The target is the ribonuclease VapC from Cytophagales.

Target sequence: MNQYLLDTNICIHYLKGDFDLKKKVRQIGRINCYISEITIAELLFGVENSAPARYQENLKRARKFELAFSAQTLPTVTGFSIYAREKARLRRLGRVIGEFDLLIGSTALRYGLTLVTRNTKDFENLAGIQLENWIDH

Starting nanobody, numbered sequentially along the chain: QVKLEESGGGLVQAGGSLRLSCAASGRTFILFAMGWFRQTPGKERELVAAIILIIGRTHYADSVKGRFTISRDNAKSTVYLQMNSLKPEDTAVYYCAAETIYGRWDYWGPGTQVTVSS

The two are predicted to dock like this:
Amino acid sequence: MNQYLLDTNICIHYLKGDFDLKKKVRQIGRINCYISEITIAELLFGVENSAPARYQENLKRARKFELAFSAQTLPTVTGFSIYAREKARLRRLGRVIGEFDLLIGSTALRYGLTLVTRNTKDFENLAGIQLENWIDH
Amino acid sequence: QVKLEESGGGLVQAGGSLRLSCAASGRTFILFAMGWFRQTPGKERELVAAIILIIGRTHYADSVKGRFTISRDNAKSTVYLQMNSLKPEDTAVYYCAAETIYGRWDYWGPGTQVTVSS
Repeated sequence: MNQYLLDTNICIHYLKGDFDLKKKVRQIGRINCYISEITIAELLFGVENSAPARYQENLKRARKFELAFSAQTLPTVTGFSIYAREKARLRRLGRVIGEFDLLIGSTALRYGLTLVTRNTKDFENLAGIQLENWIDH
Repeated sequence: QVKLEESGGGLVQAGGSLRLSCAASGRTFILFAMGWFRQTPGKERELVAAIILIIGRTHYADSVKGRFTISRDNAKSTVYLQMNSLKPEDTAVYYCAAETIYGRWDYWGPGTQVTVSS
């Protein structure tokens, strides 16, 4: 059975009910879908950056997601060695990747997970990464 | 920083079964995977089975596939090796080992003898 790491954008769409992602996750099984601690941080940032009138509802939704995926949330520390190696390698090649994306992709590599993302181009330069786009095609 | 303690070894007739246990203590949060290696005199240690602790993915040596099952109980920081349909060639010292988040098998138990008689 394939196991997946969902990037933050996929998790946002999942929470919104977009693109039949809840059906997709149900078909694959939630136990096979992991997230990074970085995704939790990014969701909480989105809550803090939201309009005051929506803050409490957004916080409640984010906390519910965090609880629902708590057994599926992977520690970022496990990817640090790959992160350091890939960051140094990509810097030498003059290539830029966002720090959070690099940490998320490095976690996927450490665990041998297929990274699910809408923006496969953002991750394609990570050596050995397996990518799927569950939204476009 | 991490201590591994095996139990469950012994003498068994061919075709029989044994269950090995390995409890980890100390700074177990640095562990990525645990597994079992075995060694006969004059030969290198070989990996028998391993499990990635958080995600539960397993790996087995070809010689034990279908006969041995590795499992874990993360609440107890313990892994198990269920060894079925044992053969005389399974006779070895079995070592519990742990791979760190840095990708190294740095922690080893003292080993437990498994002897399979014909």

Every structure and outcome here comes from computational prediction, and no binding was measured.

The first candidate changes R to L at position 57, in the binder's CDR2, and the result is a large predicted loss. In the starting design, R57 hydrogen bonds to the target's Q3 and to the backbone of its Y111 and G112. Leucine has no polar group to offer these partners, which may be why the complex can no longer be modelled with confidence. The starting design remains the parent, the design on which the next change is made.

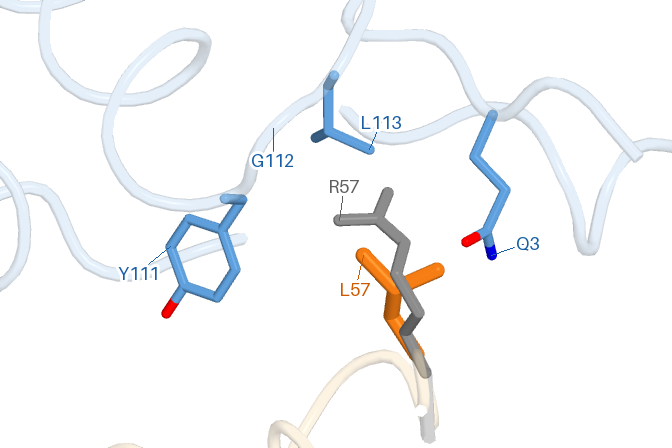
R to L at position 57 near the target's Q3, Y111 and G112, with the old side chain in gray, the new one in orange and target residues in blue. Only one of the repeated predictions is pictured each time, with dashes for its possible hydrogen bonds; the discussion ignores those that don't recur across predictions.

Changing I to L at position 55, also in CDR2, gives a candidate predicted to bind worse. Both side chains rest against the target's Y34 and Y111, so the contacts do not explain the difference. Isoleucine branches closer to the backbone and may fit these aromatic rings better. I55 stays.

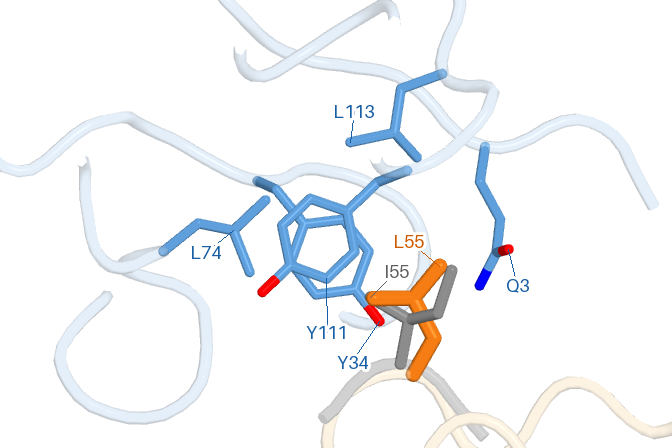
I to L at position 55, near the target's Y34 and Y111.

R to K at position 57 brings a predicted gain. Lysine gives up arginine's hydrogen bonds to the target's Q3 and Y111 but keeps the one to the backbone of G112, in a loop. It retains a positive charge on a slimmer tip, which may sit more easily at this site. This candidate becomes the parent.

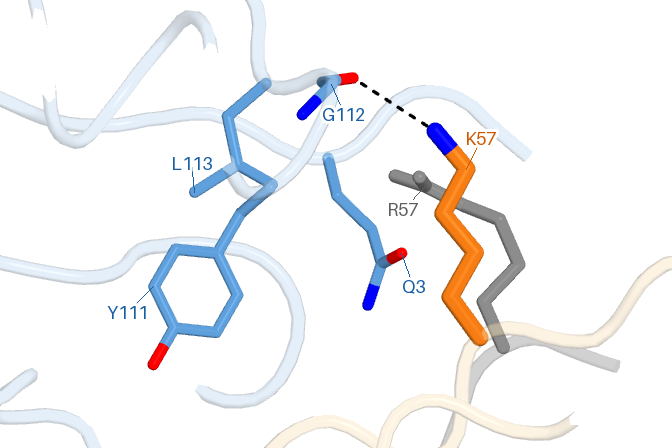
R to K at position 57, near the target's Q3, Y111 and G112.

The next candidate combines F to S at position 32 in CDR1 with three CDR3 changes: E to S at 99, Y to N at 102 and G to Y at 103. It is predicted to bind much worse, and no reliable pose emerges. In the parent, F32 lies against the target's T78, R110 and Y111, and E99 forms a salt bridge with R110, while Y102 and G103 only graze the target. Losing both the ring and the charge is a plausible cause, but the changes cannot be judged separately. None is kept.

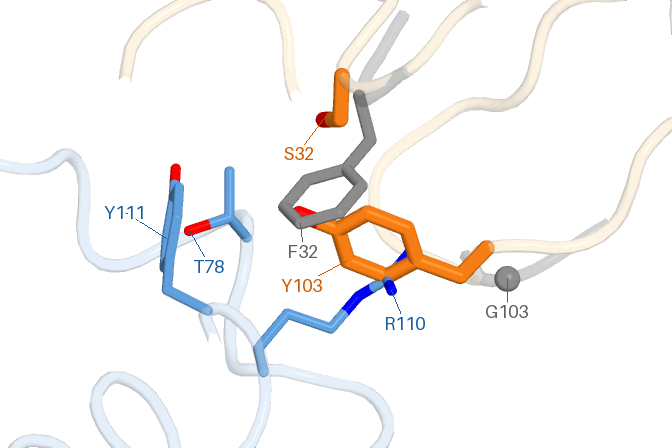
F to S at position 32 and G to Y at 103, overlaid on the parent's pose beside the target's T78, R110 and Y111.

With I to S at position 30, in CDR1, predicted binding is essentially unchanged. Neither residue makes lasting contact with the target, so the hydrophobic side chain appears dispensable. The parent is retained.

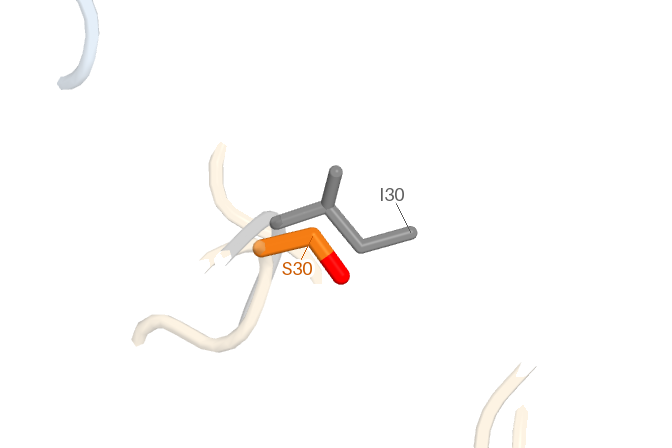
I to S at position 30, with no target residue close enough to draw.

Changing F to P at position 32, I to T at 54, I to V at 101 and Y to M at 102 produces a large predicted loss. The parent's I54, in CDR2, leans on the target's P75, and its I101, in CDR3, covers V77 and T78. The candidate shrinks both, removes the F32 ring and introduces a proline that could distort CDR1. Its placement on the target is uncertain, and no single change can be blamed. All are discarded.

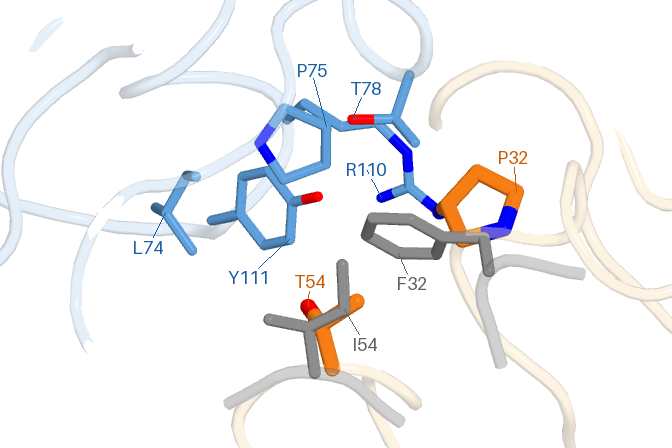
I to T at position 54 and F to P at 32, near the target's P75, T78, R110 and Y111.

F to S at position 29, in CDR1, makes no appreciable difference to the prediction. Like its neighbour at 30, this position has no consistent partner on the target before or after the change. The parent again stands.

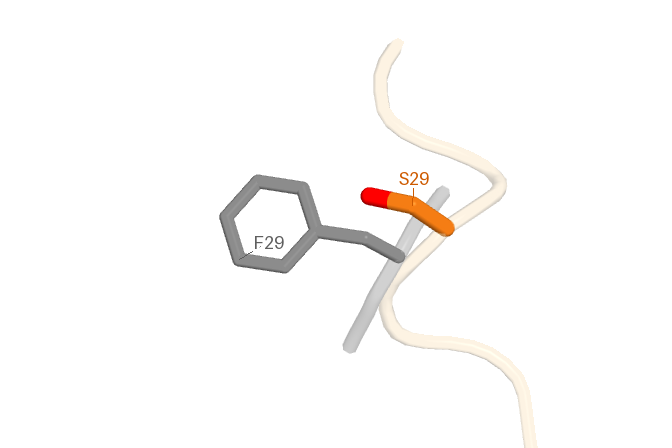
F to S at position 29, with no target residue close enough to draw.

A candidate carrying F to S at position 29, I to S at 30, I to A at 54 and T to N at 100 is predicted to bind better. The serines stay clear of the target. A54 gives up the contact with the target's P75 and just brushes Y111, while N100, in CDR3, keeps threonine's backbone hydrogen bond to R110. Elsewhere, the binder's I101 gains a backbone hydrogen bond to R110, and K57 now rests against the target's G112 instead of hydrogen bonding to it.

Each serine was neutral alone, which points toward positions 54 and 100, perhaps through a better seating of the loops, but neither is tested by itself. All four changes pass into the new parent.

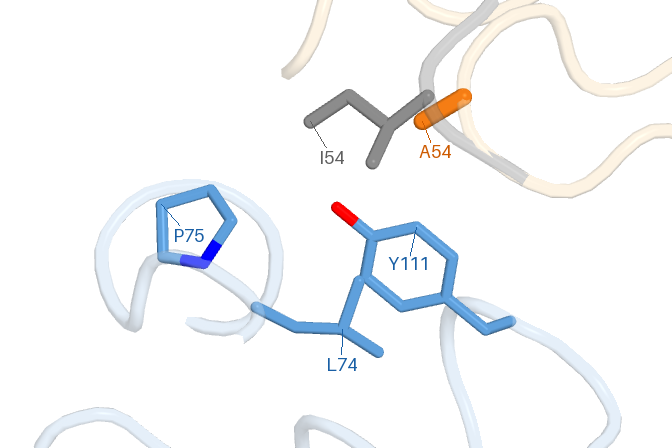
I to A at position 54, near the target's L74, P75 and Y111.

E to L at position 99 leads to a large predicted loss. The salt bridge to the target's R110 disappears, and leucine finds no stable contact in its place. The backbone hydrogen bonds from the binder's N100 and I101 to R110 go too, although K57 regains its bond to the target's G112. Glutamate therefore seems to hold R110 where the rest of CDR3 can reach it. E99 is kept.

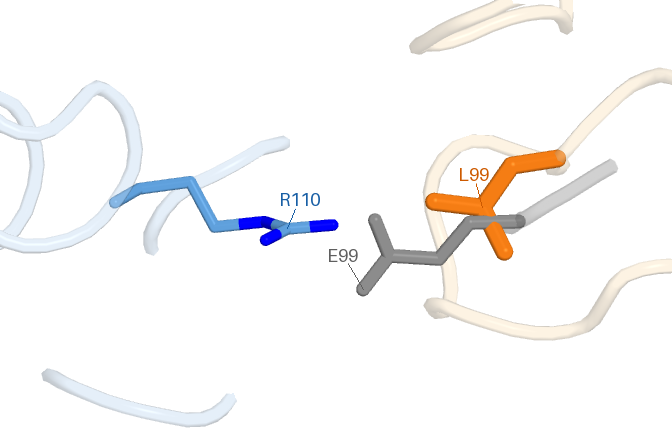
E to L at position 99, beside the target's R110.

With F to W at position 32, the nanobody is predicted to bind far worse. Phenylalanine fits against the target's T78, R110 and Y111, whereas tryptophan yields no trustworthy model of the complex. The larger ring system probably needs more room than these helical residues leave. The change is dropped.

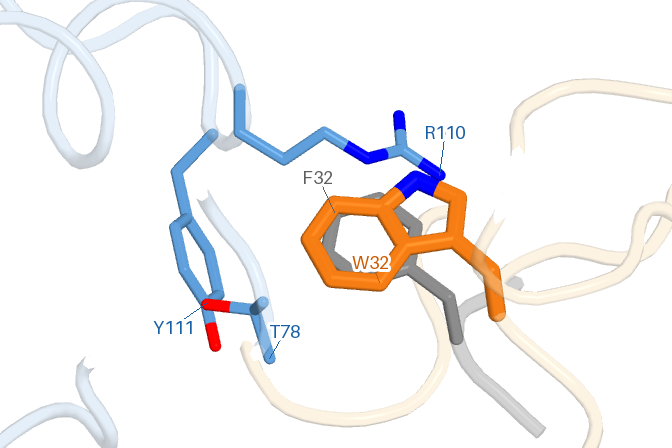
F to W at position 32, near the target's T78, R110 and Y111.

E to I at position 99 also gives a large predicted loss. Isoleucine makes only glancing contact with the target's R110 and cannot pair with its charge. As with leucine, the binder's N100 and I101 lose their backbone hydrogen bonds, and the return of the bond from K57 to the target's G112 does not compensate. The parent keeps its glutamate.

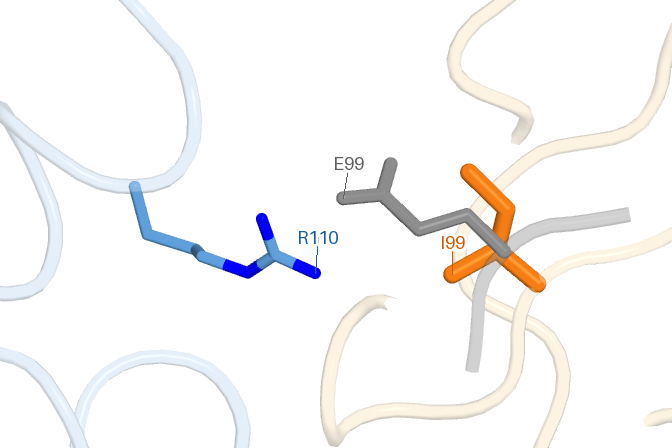
E to I at position 99, beside the target's R110.

Another candidate changes K to R at position 57, E to D at 99, N to T at 100 and G to D at 103, and is predicted to bind much worse. Its contacts do not show why. R57 touches the target's G112 and hydrogen bonds to its backbone, D99 preserves the salt bridge to R110, T100 preserves the backbone hydrogen bond, and D103 adds its own salt bridge to R110. Arginine was already less favorable than lysine at 57, but its share here is unknown. Well-matched charges do not ensure a better prediction, and the parent is unchanged.

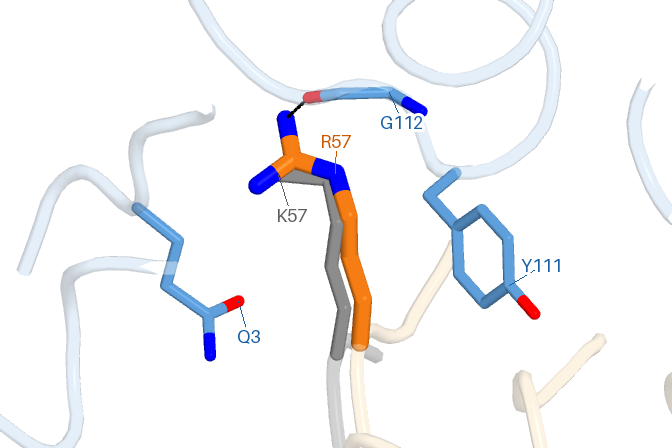
K to R at position 57, near the target's Q3, Y111 and G112.

F to L at position 32 results in a large predicted loss. Leucine still meets the target's R110 and Y111 but no longer reaches T78, and the binder's K57 shifts from resting on the target's G112 to hydrogen bonding with it. Taken with the tryptophan result, this suggests a site that needs a flat ring of phenylalanine's size. F32 stays.

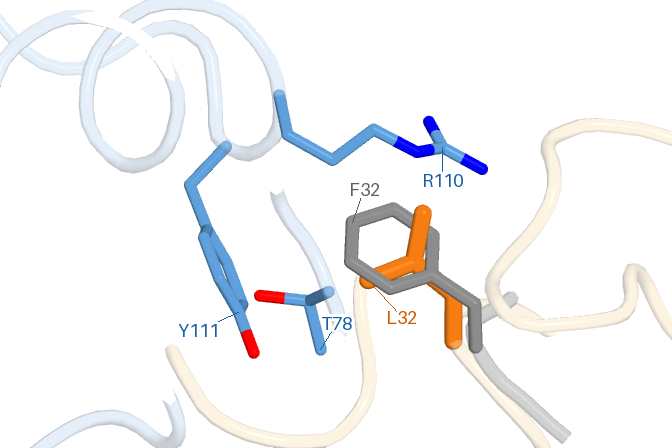
F to L at position 32, near the target's T78, R110 and Y111.

Changing G to E at position 103 yields a predicted gain. Glycine, with no side chain, only skims the target's R110. Glutamate lies along I82 and R110, hydrogen bonds to S81 and forms a salt bridge with R85. Its methylene groups and charged tip appear well suited to this helical surface, where nonpolar and basic residues sit together. This candidate is the new parent.

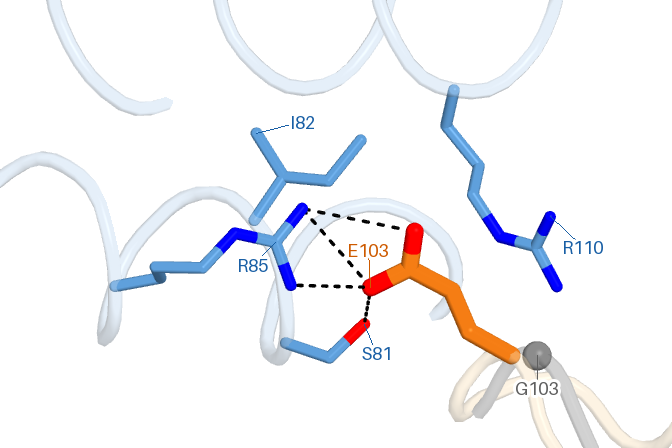
G to E at position 103, among the target's S81, I82, R85 and R110.

The candidate with Y to I at position 102 is predicted to bind worse. Tyrosine lightly touches the target's V77, F80, S81 and R110, and isoleucine keeps only the faint contacts with S81 and R110. The broad ring may provide useful cover, or help shape CDR3, despite having no firm partner. Y102 is retained.

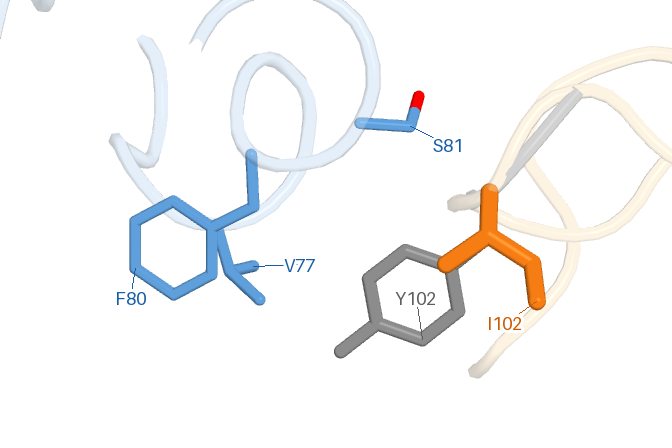
Y to I at position 102, near the target's V77, F80 and S81.

E to D at position 103 causes a large predicted loss. Aspartate keeps the salt bridge with the target's R85 but loses the hydrogen bond to S81 and the packing against I82 and R110. It is one methylene shorter, so reach seems to matter here as well as charge. E103 remains.

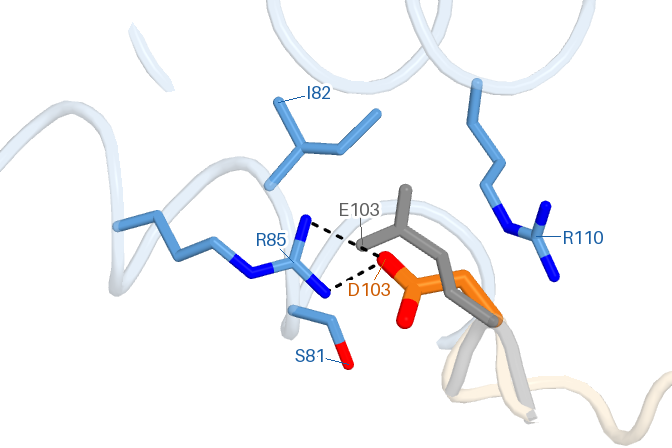
E to D at position 103, among the target's S81, I82, R85 and R110.

A candidate with I to L at position 52, K to G at 57, E to F at 99 and I to L at 101 is predicted to bind far worse, and its position on the target is unresolved. The changes reshape the CDR2 contact between I52 and the target's Y111 and the I101 contact with V77 and T78, while removing the side chains that meet G112 and pair with R110. Losing E99 could be enough, judging by the single changes there, but the effects are not separable. The parent is kept.

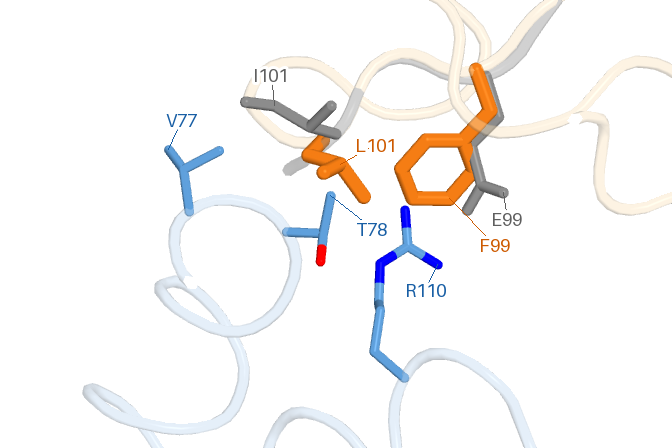
I to L at position 101 and E to F at 99, overlaid on the parent's pose beside the target's V77, T78 and R110.

K to Q at position 57 gives a predicted loss. Glutamine hydrogen bonds to the backbone of the target's G112, where the parent's lysine rests against that residue. The bond alone is evidently not enough, and lysine's combination of a slender chain and positive charge may be what suits the site. K57 stays.

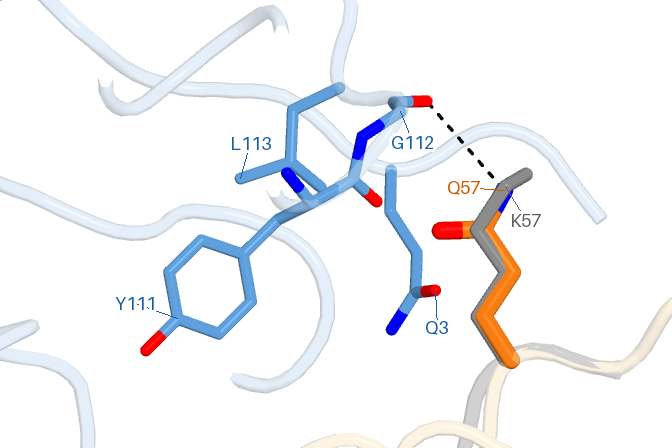
K to Q at position 57, near the target's Q3, Y111 and G112.

The best design is therefore the parent that acquired E103, which also carries S29, S30, A54, K57 and N100. It is predicted to bind much better than the starting nanobody, with a confidently modelled interface.

Final sequence: QVKLEESGGGLVQAGGSLRLSCAASGRTSSLFAMGWFRQTPGKERELVAAIILAIGKTHYADSVKGRFTISRDNAKSTVYLQMNSLKPEDTAVYYCAAENIYERWDYWGPGTQVTVSS

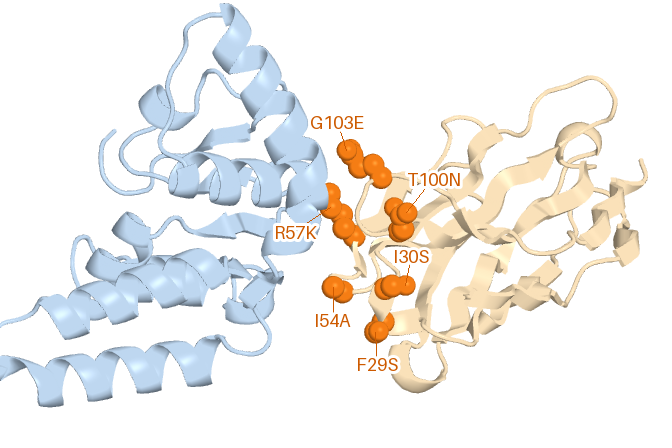
The final complex, with the target in pale blue, the binder in pale orange and side chains that differ from the start as orange spheres.

The predictions favor a binder organized around the target's R110 and Y111. R110 is best met by glutamate at position 99, supported by backbone hydrogen bonds from N100 and I101, while the I101 side chain covers the target's V77 and T78. A glutamate at 103 has the length to engage S81, I82, R85 and R110 together. Phenylalanine at 32 spans the target's T78, R110 and Y111, and the binder's I52 and I55 complete the hydrophobic surroundings of Y111, with I55 also meeting Y34 and hydrogen bonding through its backbone to Q3. Lysine is preferred at 57, beside the target's G112, and tyrosine at 102. Positions 29 and 30 tolerate serine.

The predictions disfavor hydrophobic residues at 99, aspartate at 103, uncharged residues at 57, and either leucine or tryptophan at 32. Even swapping isoleucine for leucine at 55 carries a predicted cost, so side chains for this surface should be matched in length and shape as well as chemistry.